Changing a minibinder against a PTS IIA component

The target is the IIA component of a mannose/fructose/sorbose family PTS system from Erysipelotrichales.

Target sequence: MQNSLLVITHGAFAQALLSTAEMIFGEQKNISSLTLMPGMQIEDFRLKIEDYIVKHENDNILILVDLLSGSPFNSVIPQLQNERIYVVTGVNLPMLLEVGMQKDKIGFEELCSLAKTSGIAGIVTKDDILKGSE

Starting binder: MTFKEIVREAMKKAFGDEEIDEEEFEELYEELEKEAIKVFEDNKANLEGATEEQYEEYANRQLARILAALANIKAYEIYKKRGGGVPEFLDFQ

A model of the two together, with the target as the first chain:
Amino acid sequence: MQNSLLVITHGAFAQALLSTAEMIFGEQKNISSLTLMPGMQIEDFRLKIEDYIVKHENDNILILVDLLSGSPFNSVIPQLQNERIYVVTGVNLPMLLEVGMQKDKIGFEELCSLAKTSGIAGIVTKDDILKGSE
Amino acid sequence: MTFKEIVREAMKKAFGDEEIDEEEFEELYEELEKEAIKVFEDNKANLEGATEEQYEEYANRQLARILAALANIKAYEIYKKRGGGVPEFLDFQ
Repeated sequence: MQNSLLVITHGAFAQALLSTAEMIFGEQKNISSLTLMPGMQIEDFRLKIEDYIVKHENDNILILVDLLSGSPFNSVIPQLQNERIYVVTGVNLPMLLEVGMQKDKIGFEELCSLAKTSGIAGIVTKDDILKGSE
Repeated sequence: MTFKEIVREAMKKAFGDEEIDEEEFEELYEELEKEAIKVFEDNKANLEGATEEQYEEYANRQLARILAALANIKAYEIYKKRGGGVPEFLDFQ
């Protein structure tokens, strides 16, 4: 089974995030985005997710979501019992970059853990950076 | 919305026209609240220098978000167990 990534968000954020990531690590296969745009029915968005999952039936799928409890998150709740599907919220560029670069090199369980840790690790402050200079 | 209102809205999705027993709702709410607090404590930010009011506002926002997610997950589980057909989670009827 290969690993696939799906980024889902309110608005155009998923597409912008993926386009930005591709500027940095180049075009990658099996990374996709779906956007819940203003005026889109939640049912139609959920059906697009289900279609993606069917098309990737032989894959493990890591779904990266913008916001806990938002409509994109709620749309994947039916999938939380599926062992080949994993969900991580709070997607950011460090998260997408690291899991995108590693998805074809490590197992799915490790990839899912990496998403959370890399997203958090990619956030540093001035104080964090300057501690070592004291 | 209050925390109980968040859970009631989710349970309306699971039960549709059926009324939930108030004792059953209270037991469910207490269970979900305990779970939400655990998730919050395991993942909360360190708010150095925050006033008590600032910390409470932060905690309430995070707990509301966590509770909404847990309640909707539970609502789907109940809906599915009751023989719900196609899961249209946000549009339970």

Every structure and effect described here comes from a computer model of the interface, not from measurement.

Q: Round 1 changes the binder's isoleucine 73 to valine. Ile73, on helix 3, rests against the target's Ile77 and Leu80. What does shortening it do?

A: It is expected to reduce affinity, and the binder can no longer be placed reliably. Valine probably reaches this nonpolar patch less well. The starting design remains the template, the best design so far, on which each round builds.

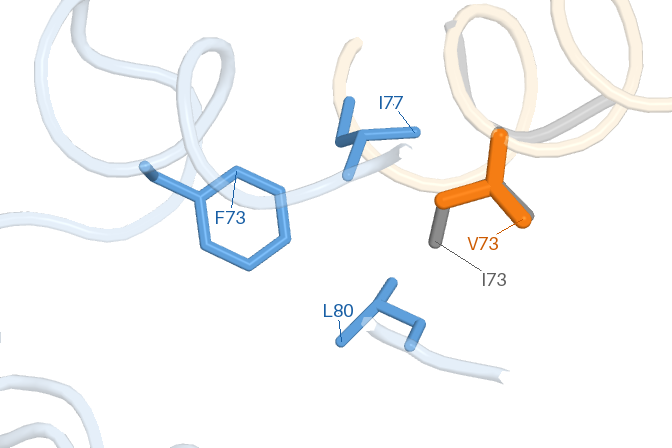
Isoleucine 73 to valine beside the target's Phe73, Ile77 and Leu80, with the old side chain gray, the new one orange and target residues blue. Only one of the repeated predictions is pictured each time, with dashes for its possible hydrogen bonds; the discussion ignores those that don't recur across predictions.

Q: Round 2 changes arginine 65 to phenylalanine and glutamate 77 to tyrosine, both on helix 3. Arg65 lies against the target's Leu67 and Leu68, while Glu77 grazes its Gln81. How do two new rings fare?

A: The predicted effect is negative, and the pair is dropped. The model finds no dependable arrangement, so neither change can be singled out.

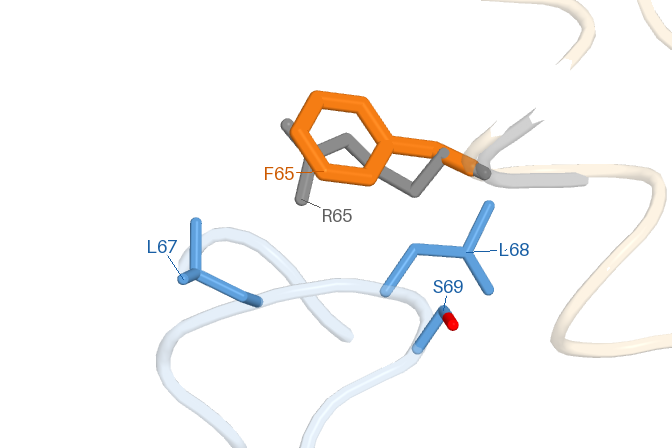
Arginine 65 to phenylalanine near the target's Leu67, Leu68 and Ser69.

Q: Round 3 changes phenylalanine 92 to methionine and glutamine 93 to asparagine. Neither residue, at the tip of the binder's tail, touches the target consistently. What follows?

A: The pair is predicted to be harmless but no help, so the template stays. The new residues find no lasting partners either. Elsewhere, gains may offset losses: the binder's Val86 meets the target's Pro78 and Asp91 forms a salt bridge with its Arg46, while Arg65 leaves its Leu67 and Pro87 loses a backbone hydrogen bond to its Arg46.

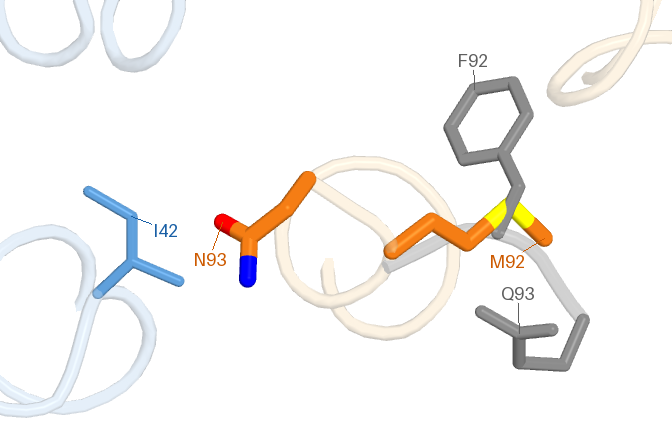
Phenylalanine 92 to methionine and glutamine 93 to asparagine, with the target's Ile42 and the old binder overlaid on the new pose.

Q: Round 4 changes isoleucine 66 to leucine on helix 3 and phenylalanine 89 to tyrosine in the tail. The old residues only brush the target's Leu68 and Ile77, respectively. Do such similar replacements matter?

A: Together they are predicted to be harmful, and neither is kept. The binding position becomes uncertain, which those light contacts do not explain.

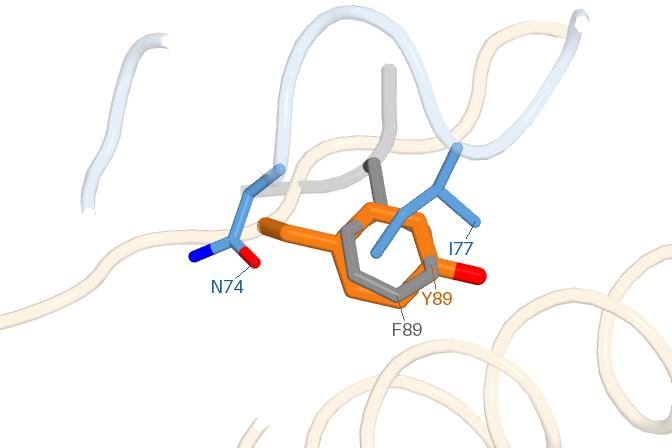
Phenylalanine 89 to tyrosine beside the target's Asn74 and Ile77.

Q: Round 5 changes tyrosine 76 to tryptophan. Tyr76, on helix 3, covers the target's Ile77 and Pro78. What does a different ring do?

A: It is expected to enhance affinity greatly, and this becomes the template. Trp76 keeps both partners and reaches the target's Gln81. The binder's Arg65 gains hydrogen bonds to the target's Leu68 backbone and Ser69. Its Ala69 trades packing on Ser69 for a backbone hydrogen bond, while Pro87 releases the target's Arg46. A ring without tyrosine's hydroxyl may suit the nonpolar patch and let the helix settle better.

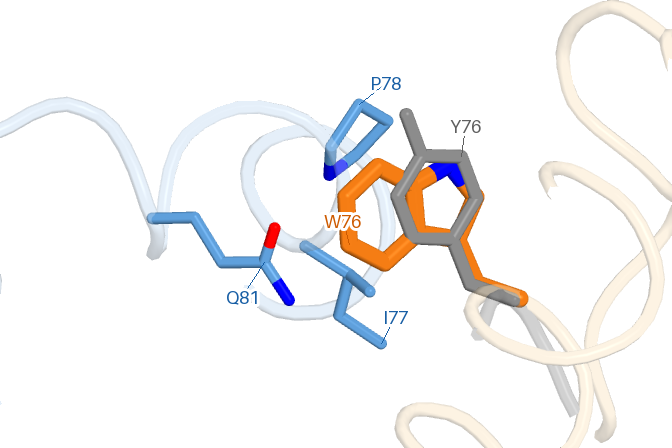
Tyrosine 76 to tryptophan against the target's Ile77, Pro78 and Gln81.

Q: Round 6 changes arginine 65 to glutamine and tryptophan 76 to tyrosine. Arg65 touches the target's Leu67, Leu68 and Ser69, and Trp76 its Ile77, Pro78 and Gln81. What is the result?

A: The predicted effect is strongly negative, with no trustworthy placement, and the template stands. Undoing the tryptophan probably contributes, but the glutamine's share is unknown.

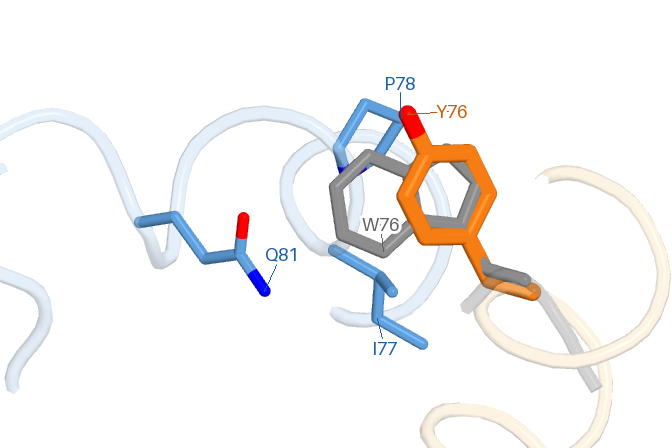
Tryptophan 76 to tyrosine by the target's Ile77, Pro78 and Gln81.

Q: Round 7 changes tryptophan 76 to tyrosine and valine 86 to glutamate. Trp76 has the same partners, and Val86, in the tail, leans on the target's Arg46 and Pro78. How does this pairing do?

A: It is expected to reduce affinity and is set aside. Glu86 keeps the target's Pro78 and forms a salt bridge with Arg46, but sits near the like-charged Glu50. Both Tyr76 and the binder's Lys80 lose touch with the target's Gln81. Repulsion, the returning tyrosine or both may outweigh the bridge.

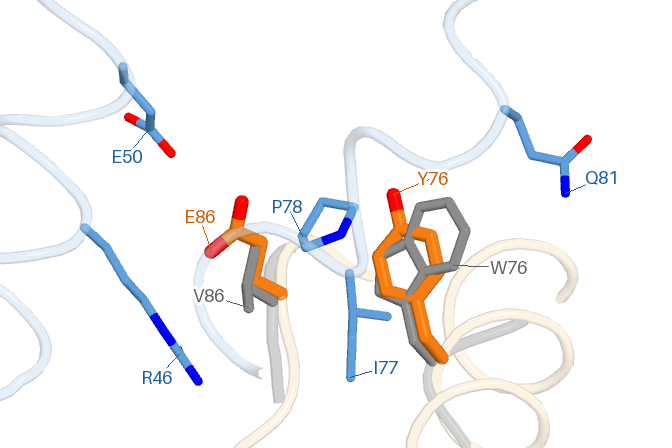
Valine 86 to glutamate and tryptophan 76 to tyrosine, with the target's Arg46, Glu50, Ile77, Pro78 and Gln81.

Q: Round 8 changes only phenylalanine 92 to methionine. In this template, Phe92 shares a backbone-to-backbone hydrogen bond with the target's Ser69. Does its side chain matter?

A: Methionine is predicted to be very harmful and is not kept. That bond disappears, as do the hydrogen bonds from the binder's Arg65 and Ala69, although Pro87 and Leu90 find new packing around the target's Arg46. The ring may hold the tail in place, a role it apparently lacked in round 3, when it had no lasting contact.

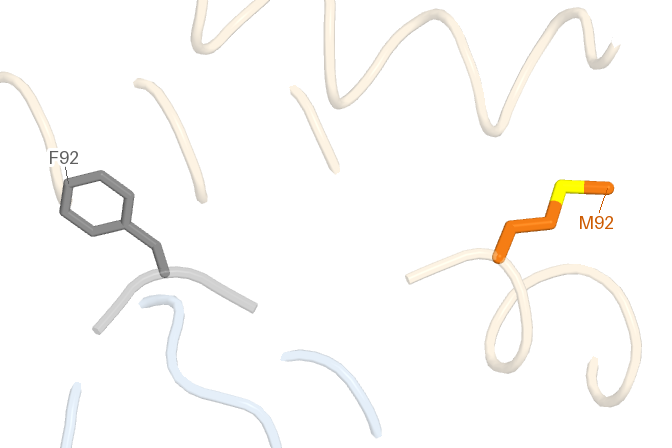
Phenylalanine 92 to methionine, with the old binder overlaid on the new pose and no target residue near enough to draw.

Q: Round 9 changes isoleucine 73 to phenylalanine and aspartate 91 to lysine. Ile73 touches the target's Ile77 and Leu80, and Asp91, in the tail, hydrogen bonds to its Ser71. What happens?

A: Affinity is expected to fall sharply, so the template stays. The model cannot settle on a complex. Either the bulkier ring or the reversed charge could be responsible.

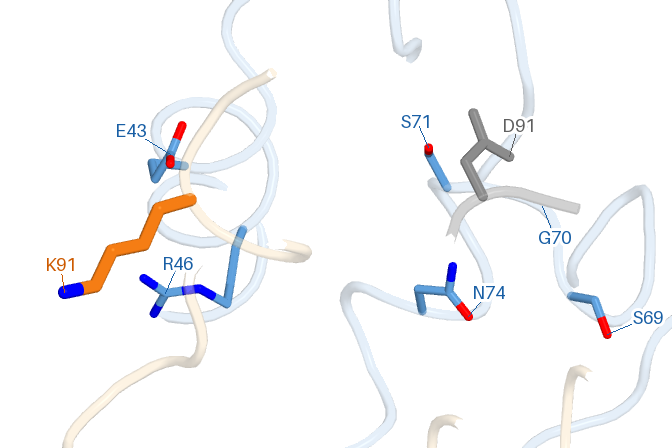
Aspartate 91 to lysine, overlaid on the earlier pose, with the target's Glu43, Arg46, Ser69, Gly70, Ser71 and Asn74.

Q: Round 10 changes tryptophan 76 to leucine. How does a branched side chain compare with the ring on the target's Ile77, Pro78 and Gln81?

A: The predicted effect is strongly negative, and tryptophan stays. Leu76 still reaches the target's Ile77 and Pro78 but not Gln81. The binder shifts, losing the hydrogen bonds from its Arg65 and Ala69. Being nonpolar seems insufficient here, and a flat ring may be needed to seat the helix.

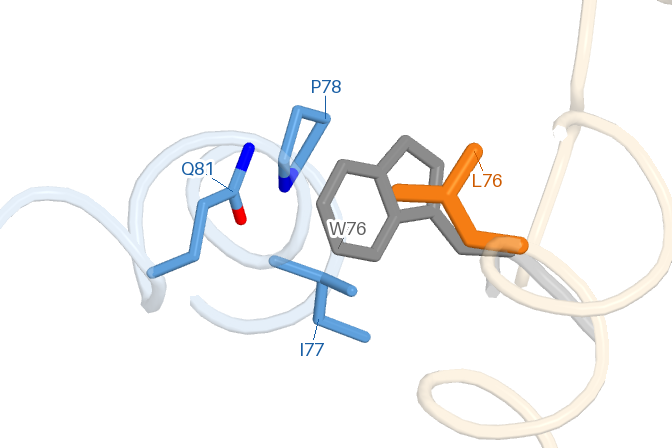
Tryptophan 76 to leucine near the target's Ile77, Pro78 and Gln81.

Q: Round 11 changes tryptophan 76 to tyrosine and phenylalanine 92 to leucine. Trp76 spans the target's Ile77, Pro78 and Gln81, while Phe92 bonds to its Ser69 backbone. What is the effect?

A: The pair is predicted to be very harmful and is discarded. Tyr76 reaches only the target's Ile77 and Pro78, Leu92 has no stable partner, and the binder's Arg65 and Ala69 again lose their hydrogen bonds. Earlier rounds suggest that both changes could contribute.

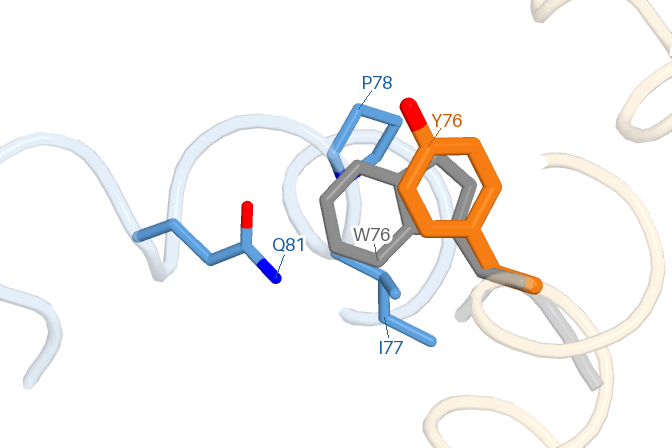
Tryptophan 76 to tyrosine with the target's Ile77, Pro78 and Gln81.

Q: Round 12 changes asparagine 72 to histidine and phenylalanine 92 to tyrosine. Asn72, on helix 3, hydrogen bonds to the target's Asn74, and Phe92 to its Ser69 backbone. How does the design respond?

A: A large loss of affinity is expected, and the template stands. With no reliable structure, it is unclear whether the histidine ring or the added hydroxyl is at fault.

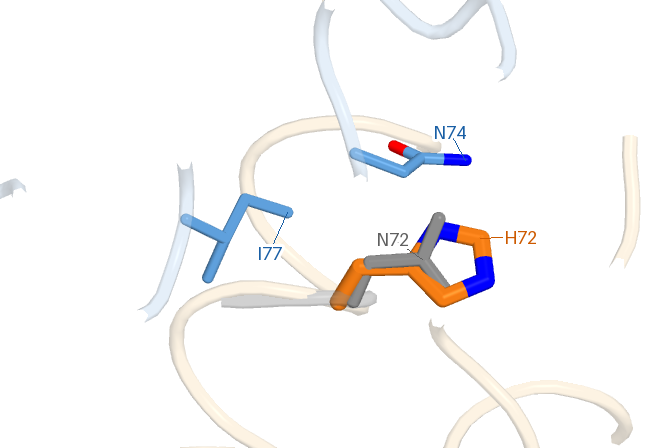
Asparagine 72 to histidine beside the target's Asn74 and Ile77.

Q: Round 13 changes arginine 65 to glutamine alone. Arg65 lies along the target's Leu67 and Leu68, hydrogen bonding to the Leu68 backbone and, through its own backbone, to Ser69. What does a shorter polar residue do?

A: It is predicted to be very harmful and leaves the placement in doubt, so arginine stays. Arginine probably works in two ways, with a long stalk that lies on leucine and a tip that reaches the target's backbone.

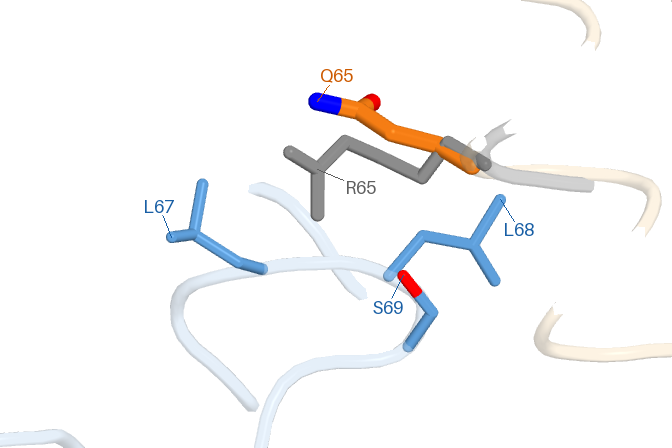
Arginine 65 to glutamine near the target's Leu67, Leu68 and Ser69.

Q: Round 14 changes glutamine 93 to asparagine alone. Gln93 skims the target's His10 and Leu67. What does shortening it do?

A: The predicted effect is neutral, and the template is unchanged. Asn93 brushes the same target residues and Gly70, probably too lightly to matter.

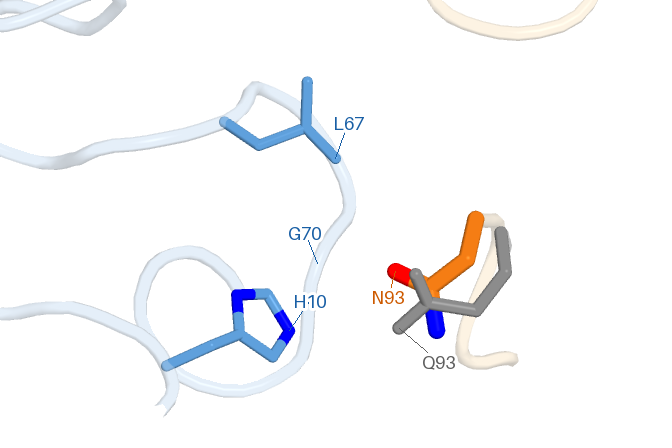
Glutamine 93 to asparagine with the target's His10, Leu67 and Gly70.

Q: Round 15 changes arginine 61 to asparagine and leucine 90 to tyrosine. Arg61, on helix 3, has no regular target partner, while the backbone of Leu90, in the tail, hydrogen bonds to the target's Asn74. What comes of this?

A: The pair is predicted to be helpful, and both changes enter the template. Asn61 also lacks a partner, and Tyr90 keeps the same bond. The contacts neither explain the gain nor show which change brings it.

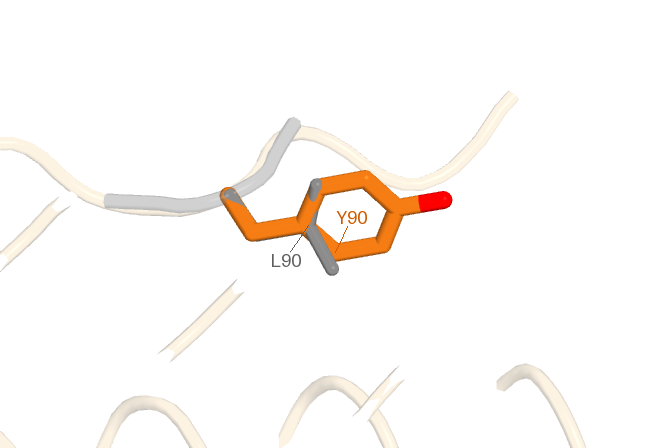
Leucine 90 to tyrosine, with no target residue near enough to draw.

Q: Round 16 changes arginine 65 to leucine and aspartate 91 to glutamate. Arg65 engages the target's Leu68 and Ser69, and Asp91 its Ser71. How do the replacements compare?

A: They are expected to reduce affinity, and neither is kept. Glu91 still bonds to the target's Ser71 and Leu65 to Ser69, but the hold on Leu68 is gone, as is the bond from the binder's Phe92. Leucine's lack of a long, hydrogen-bonding side chain is a plausible cause, though glutamate may contribute.

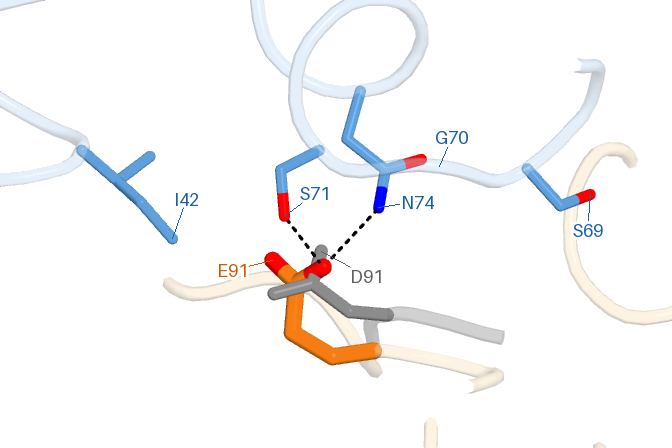
Aspartate 91 to glutamate among the target's Ile42, Ser69, Gly70, Ser71 and Asn74.

Q: Round 17 changes arginine 65 to histidine and phenylalanine 89 to arginine. Arg65 holds the target's Leu68 and Ser69, while Phe89 now nestles against its Asn74, Ile77 and Pro78. What is the outcome?

A: The predicted effect is strongly negative, no convincing complex emerges, and the template stays. Histidine lacks arginine's reach, and Arg89 would bring charge to a largely nonpolar patch, so either could be the cause.

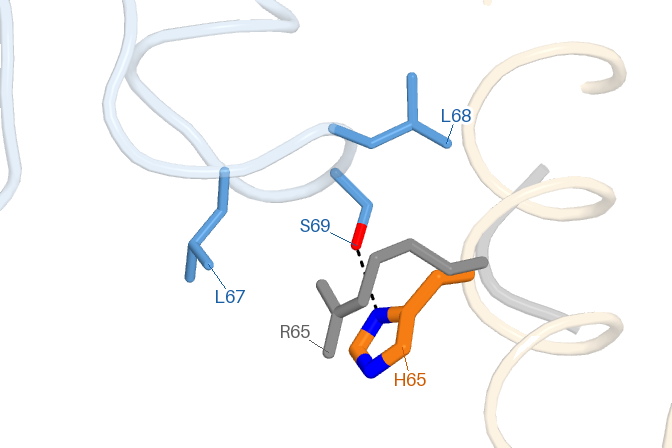
Arginine 65 to histidine by the target's Leu67, Leu68 and Ser69.

Q: Round 18 changes isoleucine 73 to tryptophan. What does a large ring do where Ile73 meets the target's Ile77 and Leu80?

A: It is expected to reduce affinity greatly, so isoleucine stays. Trp73 keeps both partners and adds the target's Gln81, but the binder's Ala69 parts from the target's Phe73. Since valine also fared worse, this site seems to need a close match in size.

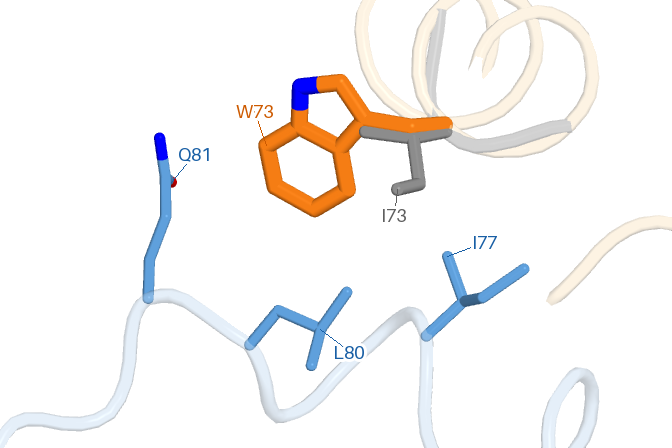
Isoleucine 73 to tryptophan against the target's Ile77, Leu80 and Gln81.

Q: Round 19 changes tryptophan 76 to phenylalanine and glutamine 93 to asparagine. In this template, Trp76 rests on the target's Ile77 and Pro78, and Gln93 has no consistent contact. How does the pair fare?

A: It is expected to enhance affinity, and both changes are kept. Phe76 holds the same partners, while Asn93 grazes the target's His10, Leu67 and Gly70. Asparagine alone was neutral on the previous template, so the ring is the likelier source of the gain. Phenylalanine may offer a flat face with no polar group to bury.

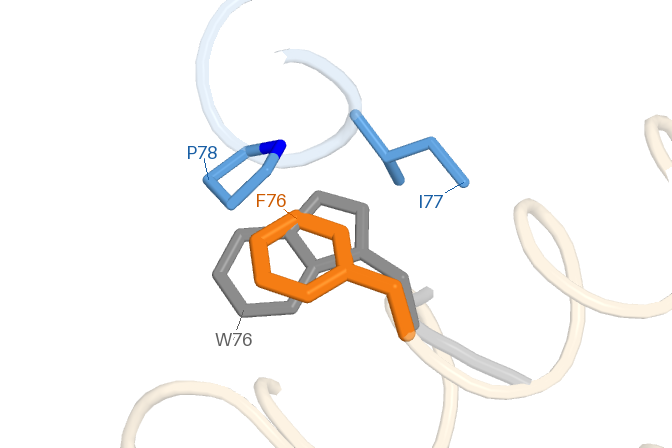
Tryptophan 76 to phenylalanine on the target's Ile77 and Pro78.

The best design carries Asn61, Phe76, Tyr90 and Asn93. It is predicted to bind far better than the start, and its interface is modelled with confidence.

Final binder: MTFKEIVREAMKKAFGDEEIDEEEFEELYEELEKEAIKVFEDNKANLEGATEEQYEEYANNQLARILAALANIKAFEIYKKRGGGVPEFYDFN

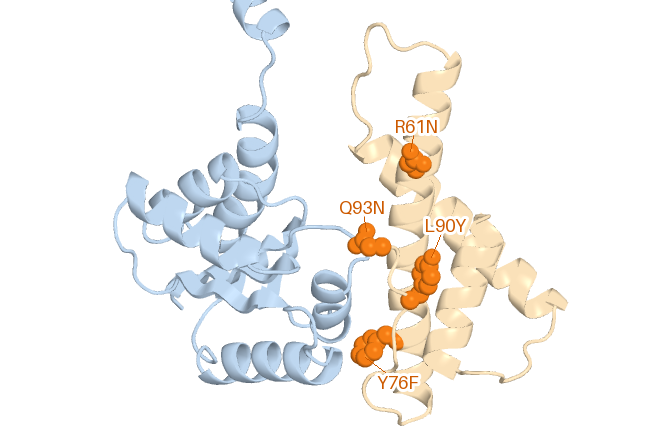
The final complex, with the target pale blue, the binder pale orange and side chains that differ from the start as orange spheres.

The predictions favor a binder whose helix 3 covers the target's nonpolar patch, with isoleucine at binder position 73 against Ile77 and Leu80, and phenylalanine or tryptophan at 76 against Ile77 and Pro78. They also favor the long Arg65 beside the target's Leu68 and Ser69. The binder's Ala69, Asn72 and Asn43 complete the helical contacts, meeting the target's Phe73, Asn74 and Lys116, respectively.

In the tail, the favored design keeps the nonpolar Val86 and Phe89 against the target, along with hydrogen bonds from Tyr90, Asp91 and Phe92 to the target's Asn74, Ser71 and Ser69. Position 93 accepts either amide side chain. The predictions argue against replacing Arg65, resizing Ile73, putting leucine or tyrosine at 76, or swapping Phe92 once it bonds to the target, and they show that an added contact need not improve a design.